# Mutating a minibinder against a Deinococcus DUF86 domain-containing protein

Target sequence: MTQVPDPVPYSHREKRWRWRVFDLLRAIDRVTAFTDSHTLSTFERDELAQDAALHGLARLGETTKFIPQSVQDTNPHVPWALLRDVRNLVSHDYFGIEVALVWHTARVELPALRPALQTLADGEAASGTAGQ

Starting binder: MLSREEKLDLIFELTTEIAGPGSSFDLFKKVLLVLKVAAGEDDDITDEEAKEIMKKVGVEEEALKAYEKIKELVNQ

In silico complex, binder last:
Amino acid sequence: MTQVPDPVPYSHREKRWRWRVFDLLRAIDRVTAFTDSHTLSTFERDELAQDAALHGLARLGETTKFIPQSVQDTNPHVPWALLRDVRNLVSHDYFGIEVALVWHTARVELPALRPALQTLADGEAASGTAGQ
Amino acid sequence: MLSREEKLDLIFELTTEIAGPGSSFDLFKKVLLVLKVAAGEDDDITDEEAKEIMKKVGVEEEALKAYEKIKELVNQ
């Protein structure tokens, strides 16, 4: 037998993904902090701030990969597609609109979704049972 | 006549009104592109191409209204 079934995970291991949700929250807070002192106009001219925000967004997208699909499926109020798609902001943008989209994501989208991630980190998301 | 900074602020404000929180990044990009064309801040596509994009984004009425507002303000 070349593969031994994993032992039944104990509750600490089953909740490792919650540490990744805390990582998402910290990444969001870092990105918003990098942009707090800016307007769109100053951000557009500040390549260091742009690079810091982009690296934070890439980190956020990578961290989302560690959230199990089963957790995503049972917490549909979290915009998982947006979190996964944030990596596309660091990909090639042929029209030069990347800075405004990065700014919008940092100042509008991430703050708007943060409460849903905080609720998930706190453990209240399980109350969304489909039988109601 | 609007400065470049004033144009960018207007474009961003109108784009965010149309493609607010929870909108797809694709919608935001397309509306932003259309409004940059209206402001003369994008050379890659024509006004005709921008109007075709507006037909496809599911917010055509809002996008056209913003497009025309920017055209009016930029051309004063």

All structures and outcomes here are computed rather than measured, and real binding may differ.

## The loop and the neighbouring helices

Design 1 applies Pro21Tyr+Ser23Asn+Asp42Lys to the starting binder, the initial reference. Pro21 rests against target Val108 and Ala112, Ser23 grazes target Leu82 and Glu109, and Asp42 has no lasting contact. The variant is predicted to perform worse than the reference and is dropped. It cannot be placed reliably on the target. Losing proline's rigidity may loosen the loop, but the mutations are not separated.

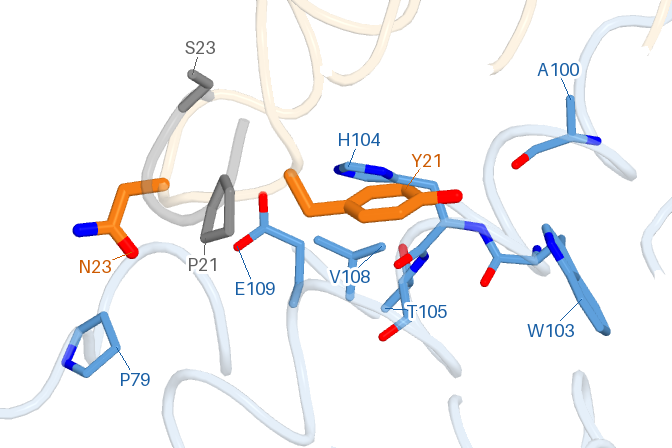
Pro21Tyr+Ser23Asn overlaid on the reference pose near target Val108 and Glu109, with old side chains gray, new ones orange and target residues blue. Throughout, dashed lines are the polar contacts of just the one model drawn; the text goes by what most predictions agree on, which may be fewer bonds.

Design 2, Phe25Leu+Phe28Met+Leu32Asp, alters helix 2. Phe25 sits among target Leu82, Asp85, Val86, Leu89, Leu101 and Thr105. Phe28 meets target Leu101 and His104, and Leu32 meets target Ile97 and Ala100. Predicted binding is far weaker, so the reference stays. No dependable pose emerges. Removing two rings and adding a charge probably suits this largely hydrophobic surface poorly.

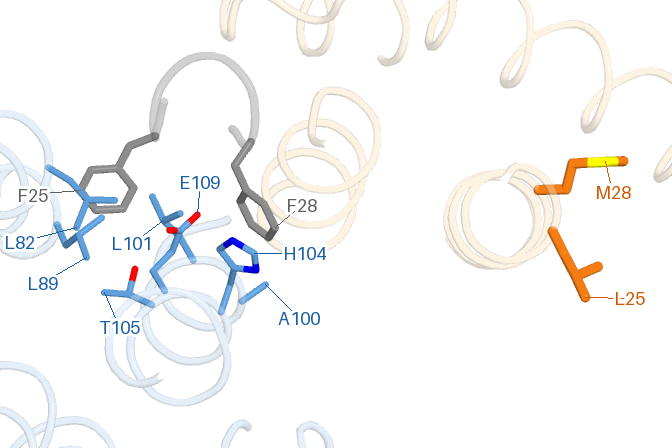
Phe25Leu+Phe28Met overlaid on the reference pose, with target Leu82, Leu89, Leu101 and His104.

Design 3 is Asp9Leu+Phe25Asn. Asp9 brushes target Leu40, while Phe25 fills the target patch around Val86 and Leu89. The pair produces far looser computed binding and is discarded. The binder's position is uncertain, plausibly because a small polar amide cannot replace a ring among leucines and valine.

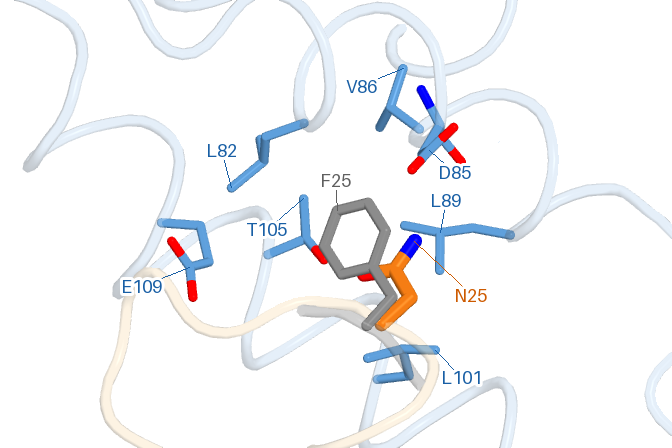
Phe25Asn overlaid on the reference pose, with target Leu82, Val86 and Leu89.

Design 4, Ala19Phe, enlarges a loop residue that just reaches target His104. If it were made, binding would probably be compromised, so alanine stays. No reliable contacts are available to explain this, though the loop may lack room for a ring.

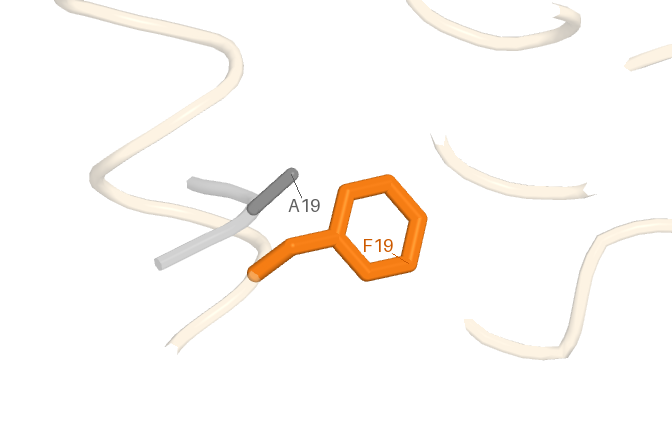
Ala19Phe, with no target residue near enough to draw.

## Around target His104 and Ala100

Design 5 is Phe12Tyr, in helix 1, where the ring lies against target Leu40, Trp103 and His104. Carrying it, the binder is expected to attach more firmly, and it becomes the reference. Tyr12 keeps that packing and adds a hydrogen bond to target His104, the likely source of the gain. Elsewhere, binder Lys29 gains a salt bridge to target Asp93.

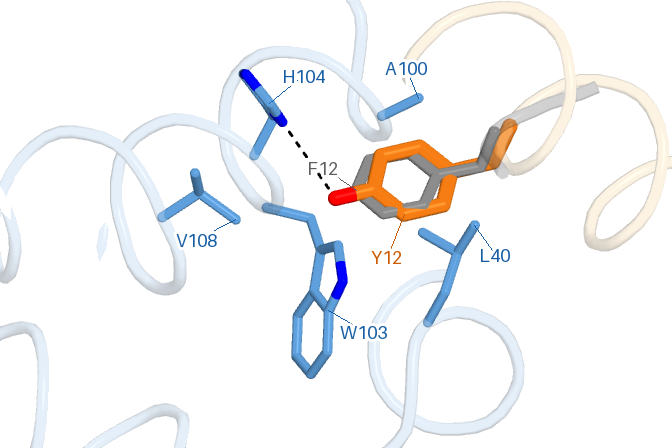
Phe12Tyr beside target Leu40, Trp103 and His104.

Design 6 is Ala19Val+Leu32Phe+Met54Ala. Ala19 grazes target His104, Leu32 now touches target Glu98 and Ala100, and Met54 in helix 3 has no stable contact. The variant is predicted to perform better and becomes the reference. Phe32 lies against target Gly96, Ile97 and Ala100, while Val19 and Ala54 hold no contact. Binder Lys29 switches its salt bridge to target Glu98. The broader ring may cover this surface better, but its contribution is not isolated.

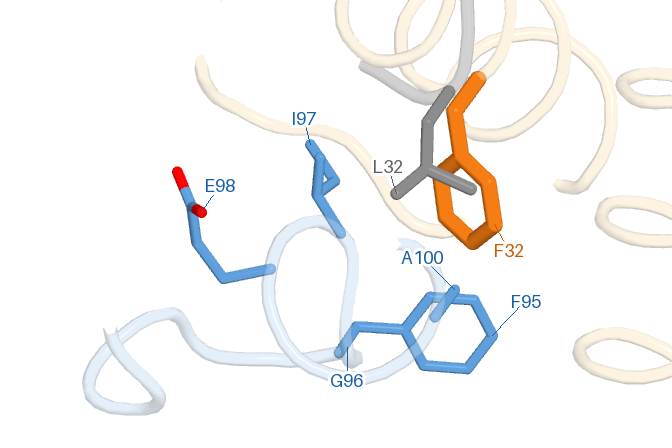
Leu32Phe beside target Gly96, Ile97 and Ala100.

Design 7, Phe28Gly, removes a helix 2 ring that contacts target Ala100, Leu101 and His104. Modelled binding is far weaker, and Phe28 is retained. The complex has no trustworthy arrangement. Glycine probably leaves a cavity in the interface and may also destabilize the helix.

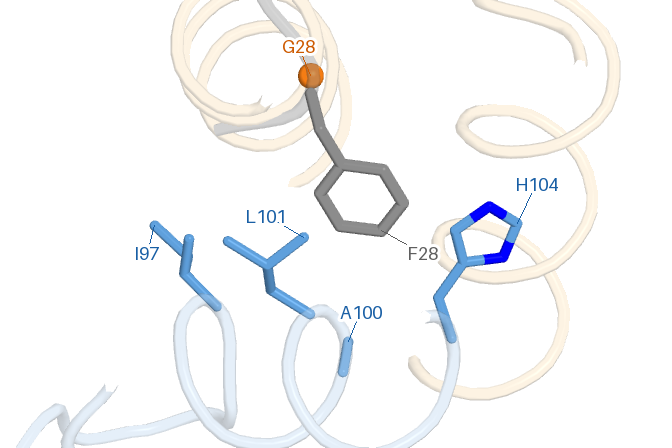
Phe28Gly overlaid on the reference pose, with target Ala100, Leu101 and His104.

Design 8, Phe28Leu+Lys36Arg, changes the same ring along with Lys36, which touches target Phe95 and hydrogen-bonds to the backbone of target Tyr94. The pair produces far looser predicted binding and is dropped. No pose is reliable. Leucine is hydrophobic and favors helices, so position 28 may need a ring's size and shape, although arginine could share the blame.

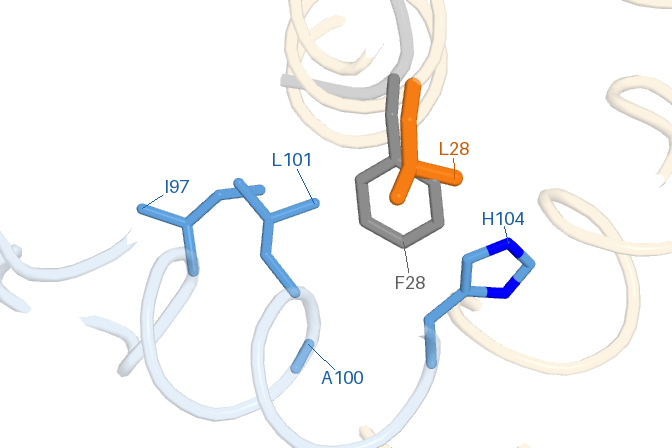
Phe28Leu beside target Ala100, Leu101 and His104.

## The Phe95 edge of the target and the binder's aromatic rings

Design 9, Lys36Val, changes only that lysine next to target Tyr94 and Phe95. Binding would probably be about unchanged, and the reference keeps lysine. Val36 still touches target Phe95 but loses the hydrogen bond, while binder Asp42 gains one to target Tyr94. The lysine's bond may be dispensable, or the new one may compensate.

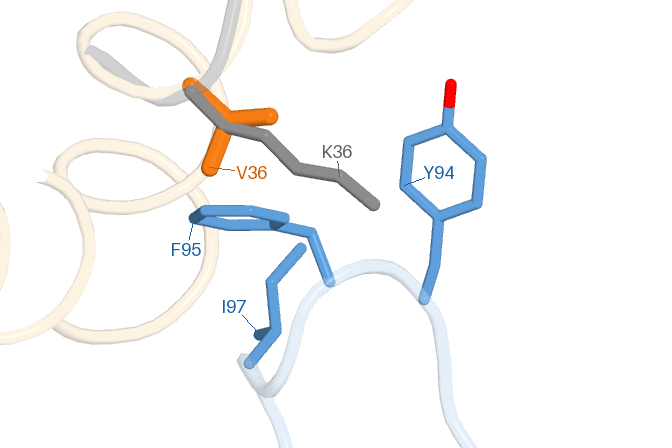
Lys36Val beside target Tyr94 and Phe95.

Design 10 is Tyr12Phe+Val19Ala+Phe25Leu. Tyr12 hydrogen-bonds to target His104, Val19 has no lasting contact, and Phe25 occupies the target's leucine-rich patch. This binder is expected to attach far less firmly and is set aside. Phe12 lacks the hydrogen bond, Ala19 brushes target His104, and Leu25 stays in the patch without reaching target Leu82. Design 5 suggests that the missing hydroxyl explains some of the loss, and an underfilled patch may add to it.

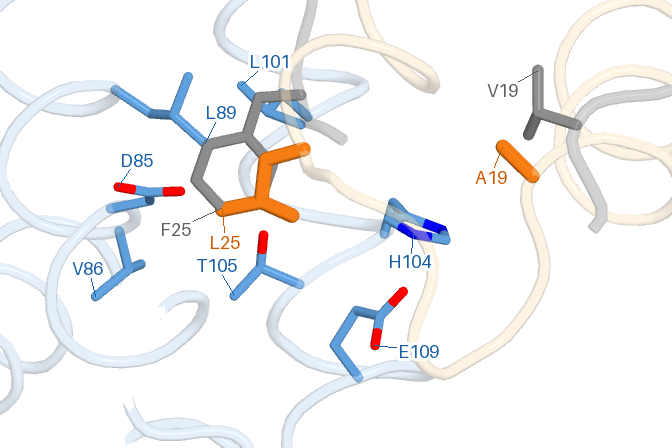
Phe25Leu+Val19Ala with target Val86, Leu89, Leu101 and His104.

Design 11, Arg4Gln+Ile11Ala+Tyr12Glu, alters helix 1. Arg4 forms a salt bridge with target Glu44, both Arg4 and Ile11 touch target Phe95, and Tyr12 meets target Leu40, Trp103 and His104. The variant is predicted to perform far worse and is dropped. Its placement is unresolved. A carboxylate probably fits the tyrosine's largely nonpolar site badly, and losing arginine's charge may compound this.

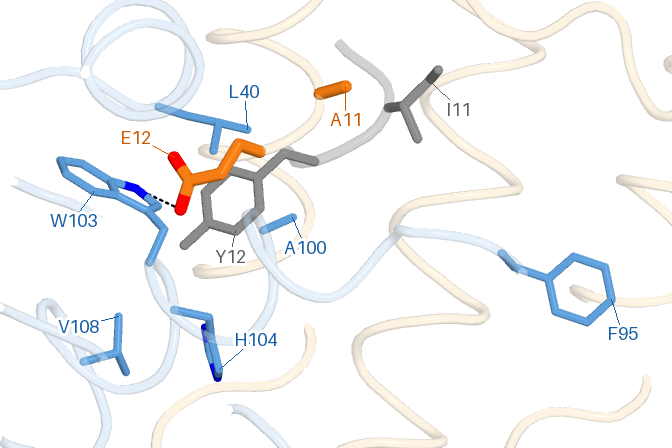
Tyr12Glu+Ile11Ala with target Leu40, Phe95, Trp103 and His104.

Design 12, Ile11Leu, reshapes a helix 1 side chain that leans on target Phe95. Computed binding is about the same, and isoleucine stays. Leu11 has no persistent target contact, which suggests that this particular contact contributes little.

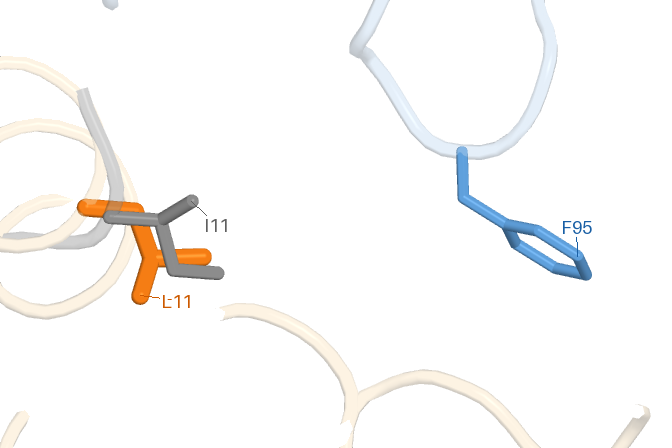
Ile11Leu beside target Phe95.

Design 13 is Leu8Glu+Glu41Phe. Leu8 in helix 1 nestles against target Leu40, Glu44 and Phe95, and the binder's loop residue Glu41 also touches that phenylalanine. The pair produces far looser modelled binding and is discarded. No convincing pose is found. Glu8 would bring a negative charge beside target Glu44 and give up hydrophobic packing, a plausible cause that is not tested alone.

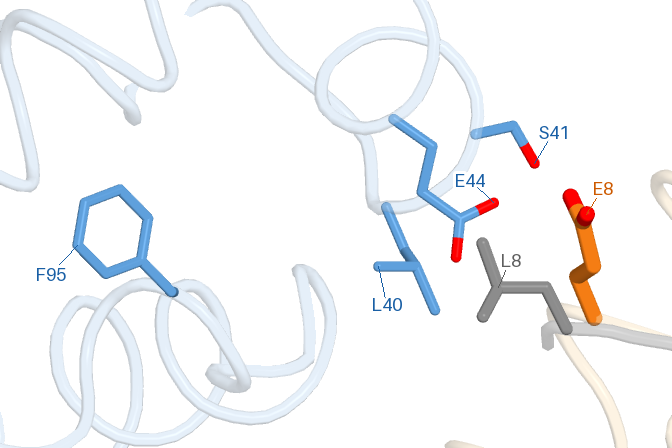
Leu8Glu beside target Leu40, Glu44 and Phe95.

Design 14 is Lys7Arg+Tyr12Arg+Phe25Tyr. Lys7 skims target Phe95, Tyr12 lies against target Trp103 and His104, and Phe25 sits in the leucine-rich patch. With these mutations, binding would probably be severely compromised, so none is kept. The new contacts cannot be assigned. Arginine may suit the aromatic site poorly, and a hydroxyl at position 25 may be costly to bury.

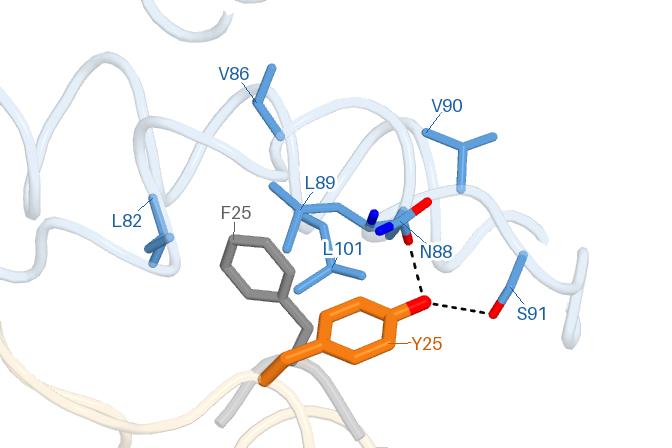
Phe25Tyr among target Leu82, Val86, Leu89 and Leu101.

## The polar rim and the hydrophobic centre

Design 15 is Glu5Gln+Leu14Lys, both in helix 1. Glu5 touches target Ser41, and Leu14 has no stable target contact. This binder is expected to attach more firmly and becomes the reference. Gln5 still touches target Ser41, and Lys14 stays out of contact, so local contacts do not explain the gain. A subtle reseating may help: binder Phe25 gains a backbone hydrogen bond with target Asp85 and Pro21 regains target Val108, although Lys29 loses its salt bridge.

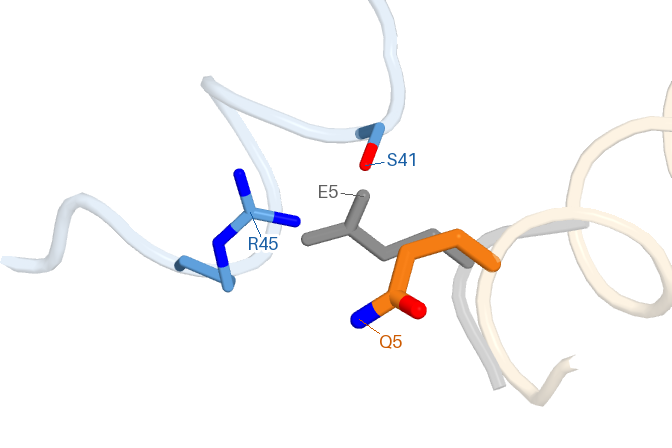
Glu5Gln beside target Ser41 and Arg45.

Design 16, Gly20Pro+Asp42Gln, changes two loop residues. Gly20 lightly touches target Glu109, and Asp42 has no lasting contact. The variant is predicted to perform better and becomes the reference. Contacts at both positions are unchanged and offer no explanation. Proline may stiffen the loop in its bound shape, or removing a negative charge may help.

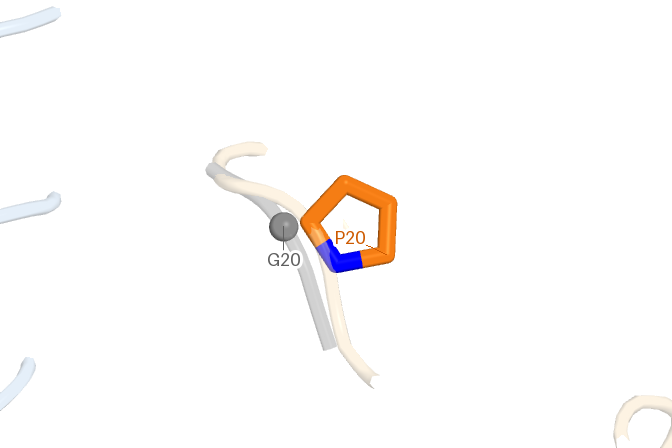
Gly20Pro, with no target residue close enough to show.

Design 17 is Gln5Thr+Gly22His+Phe25Lys. Gln5 now hydrogen-bonds to target Ser41 and Arg45, Gly22 bonds through its backbone to target Glu109, and Phe25 fills its usual patch. Predicted binding is far weaker, and the reference stands. The binder shifts, Thr5 loses the hydrogen bonds, and Lys25 retains only target Leu101. His22 adds contact with target Leu82 and another hydrogen bond to target Glu109, apparently too little to offset those losses.

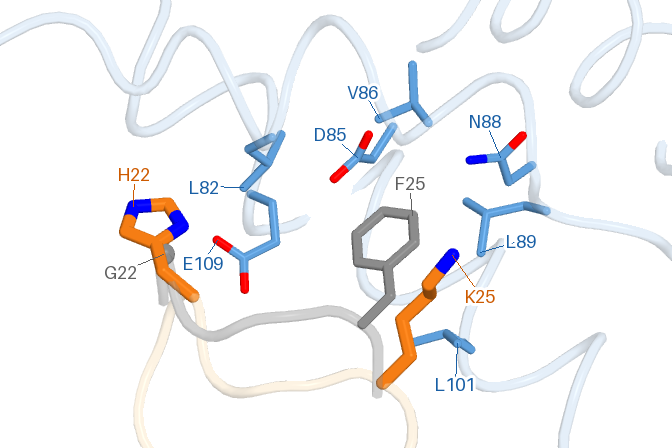
Phe25Lys+Gly22His with target Leu82, Leu89, Leu101 and Glu109.

Design 18, Gln5Glu+Tyr12Phe, restores two starting residues where the reference hydrogen-bonds to target Ser41, Arg45 and His104. The pair produces far looser computed binding and is dropped. Both side chains keep their packing but lose these bonds, and binder Phe25 loses its backbone bond with target Asp85. The polar groups may therefore help seat the binder beyond their own sites.

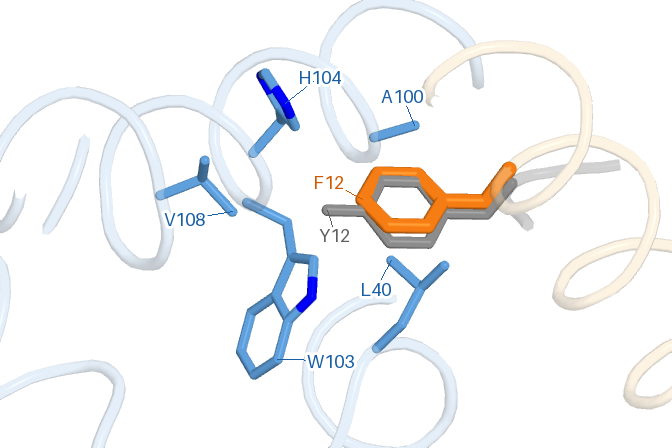
Tyr12Phe beside target Leu40, Trp103 and His104.

Design 19 is Tyr12Phe+Phe25Ser+Phe28Gln. Tyr12 bonds to target His104, while Phe25 and Phe28 both press on target Leu101 and nearby residues. If these mutations were made, binding would probably be greatly compromised, so the reference is kept. No reliable complex results, likely because polar side chains replace much of the hydrophobic centre while the tyrosine hydroxyl also disappears.

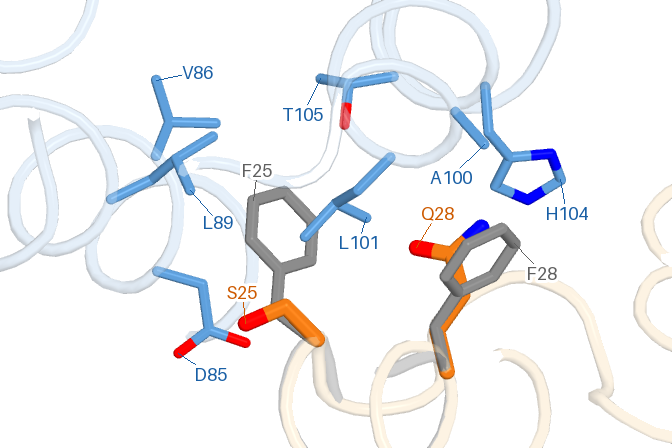
Phe25Ser+Phe28Gln overlaid on the reference pose, with target Val86, Leu89, Leu101 and His104.

## The whole interface

Design 16 is the best overall, with predicted binding far better than that of the starting binder. It carries Glu5Gln+Phe12Tyr+Leu14Lys+Ala19Val+Gly20Pro+Leu32Phe+Asp42Gln+Met54Ala.

Final binder: MLSRQEKLDLIYEKTTEIVPPGSSFDLFKKVFLVLKVAAGEQDDITDEEAKEIAKKVGVEEEALKAYEKIKELVNQ

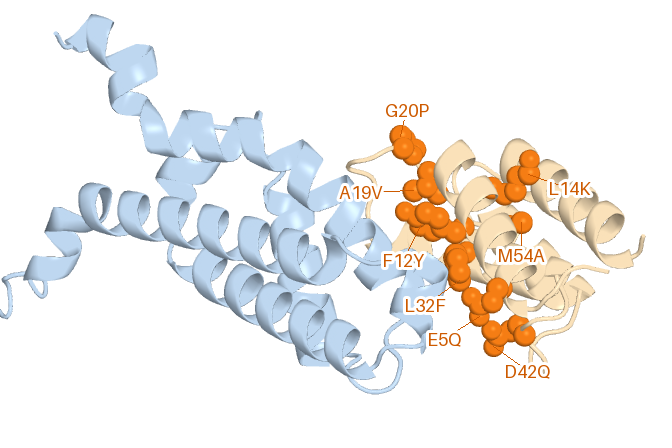
The final complex, with the target pale blue, the binder pale orange and side chains that differ from the start as orange spheres.

The predictions favor an aromatic core at binder positions 12, 25 and 28. Tyrosine suits position 12, where it can lie against target Leu40 and Trp103 while hydrogen-bonding to target His104. Phenylalanine suits position 28, over target Ala100, Leu101 and His104, and position 25, among target Leu82, Val86, Leu89 and Leu101. Every design that replaces either phenylalanine fares far worse, although position 25 is never mutated alone.

Around this core, the favored binder pairs Arg4 with target Glu44, Gln5 with target Ser41 and Arg45, Leu8 with target Leu40, and the Gly22 backbone with target Glu109. Phe32 and Pro20 accompany predicted gains, but like Gln5 they arrive with other mutations. Positions 11 and 36 tolerate the aliphatic replacements tried. The predictions argue against smaller or more polar side chains at 25 and 28 and a bulky ring at 19, and, less directly, against charges at 8, 12 and 32.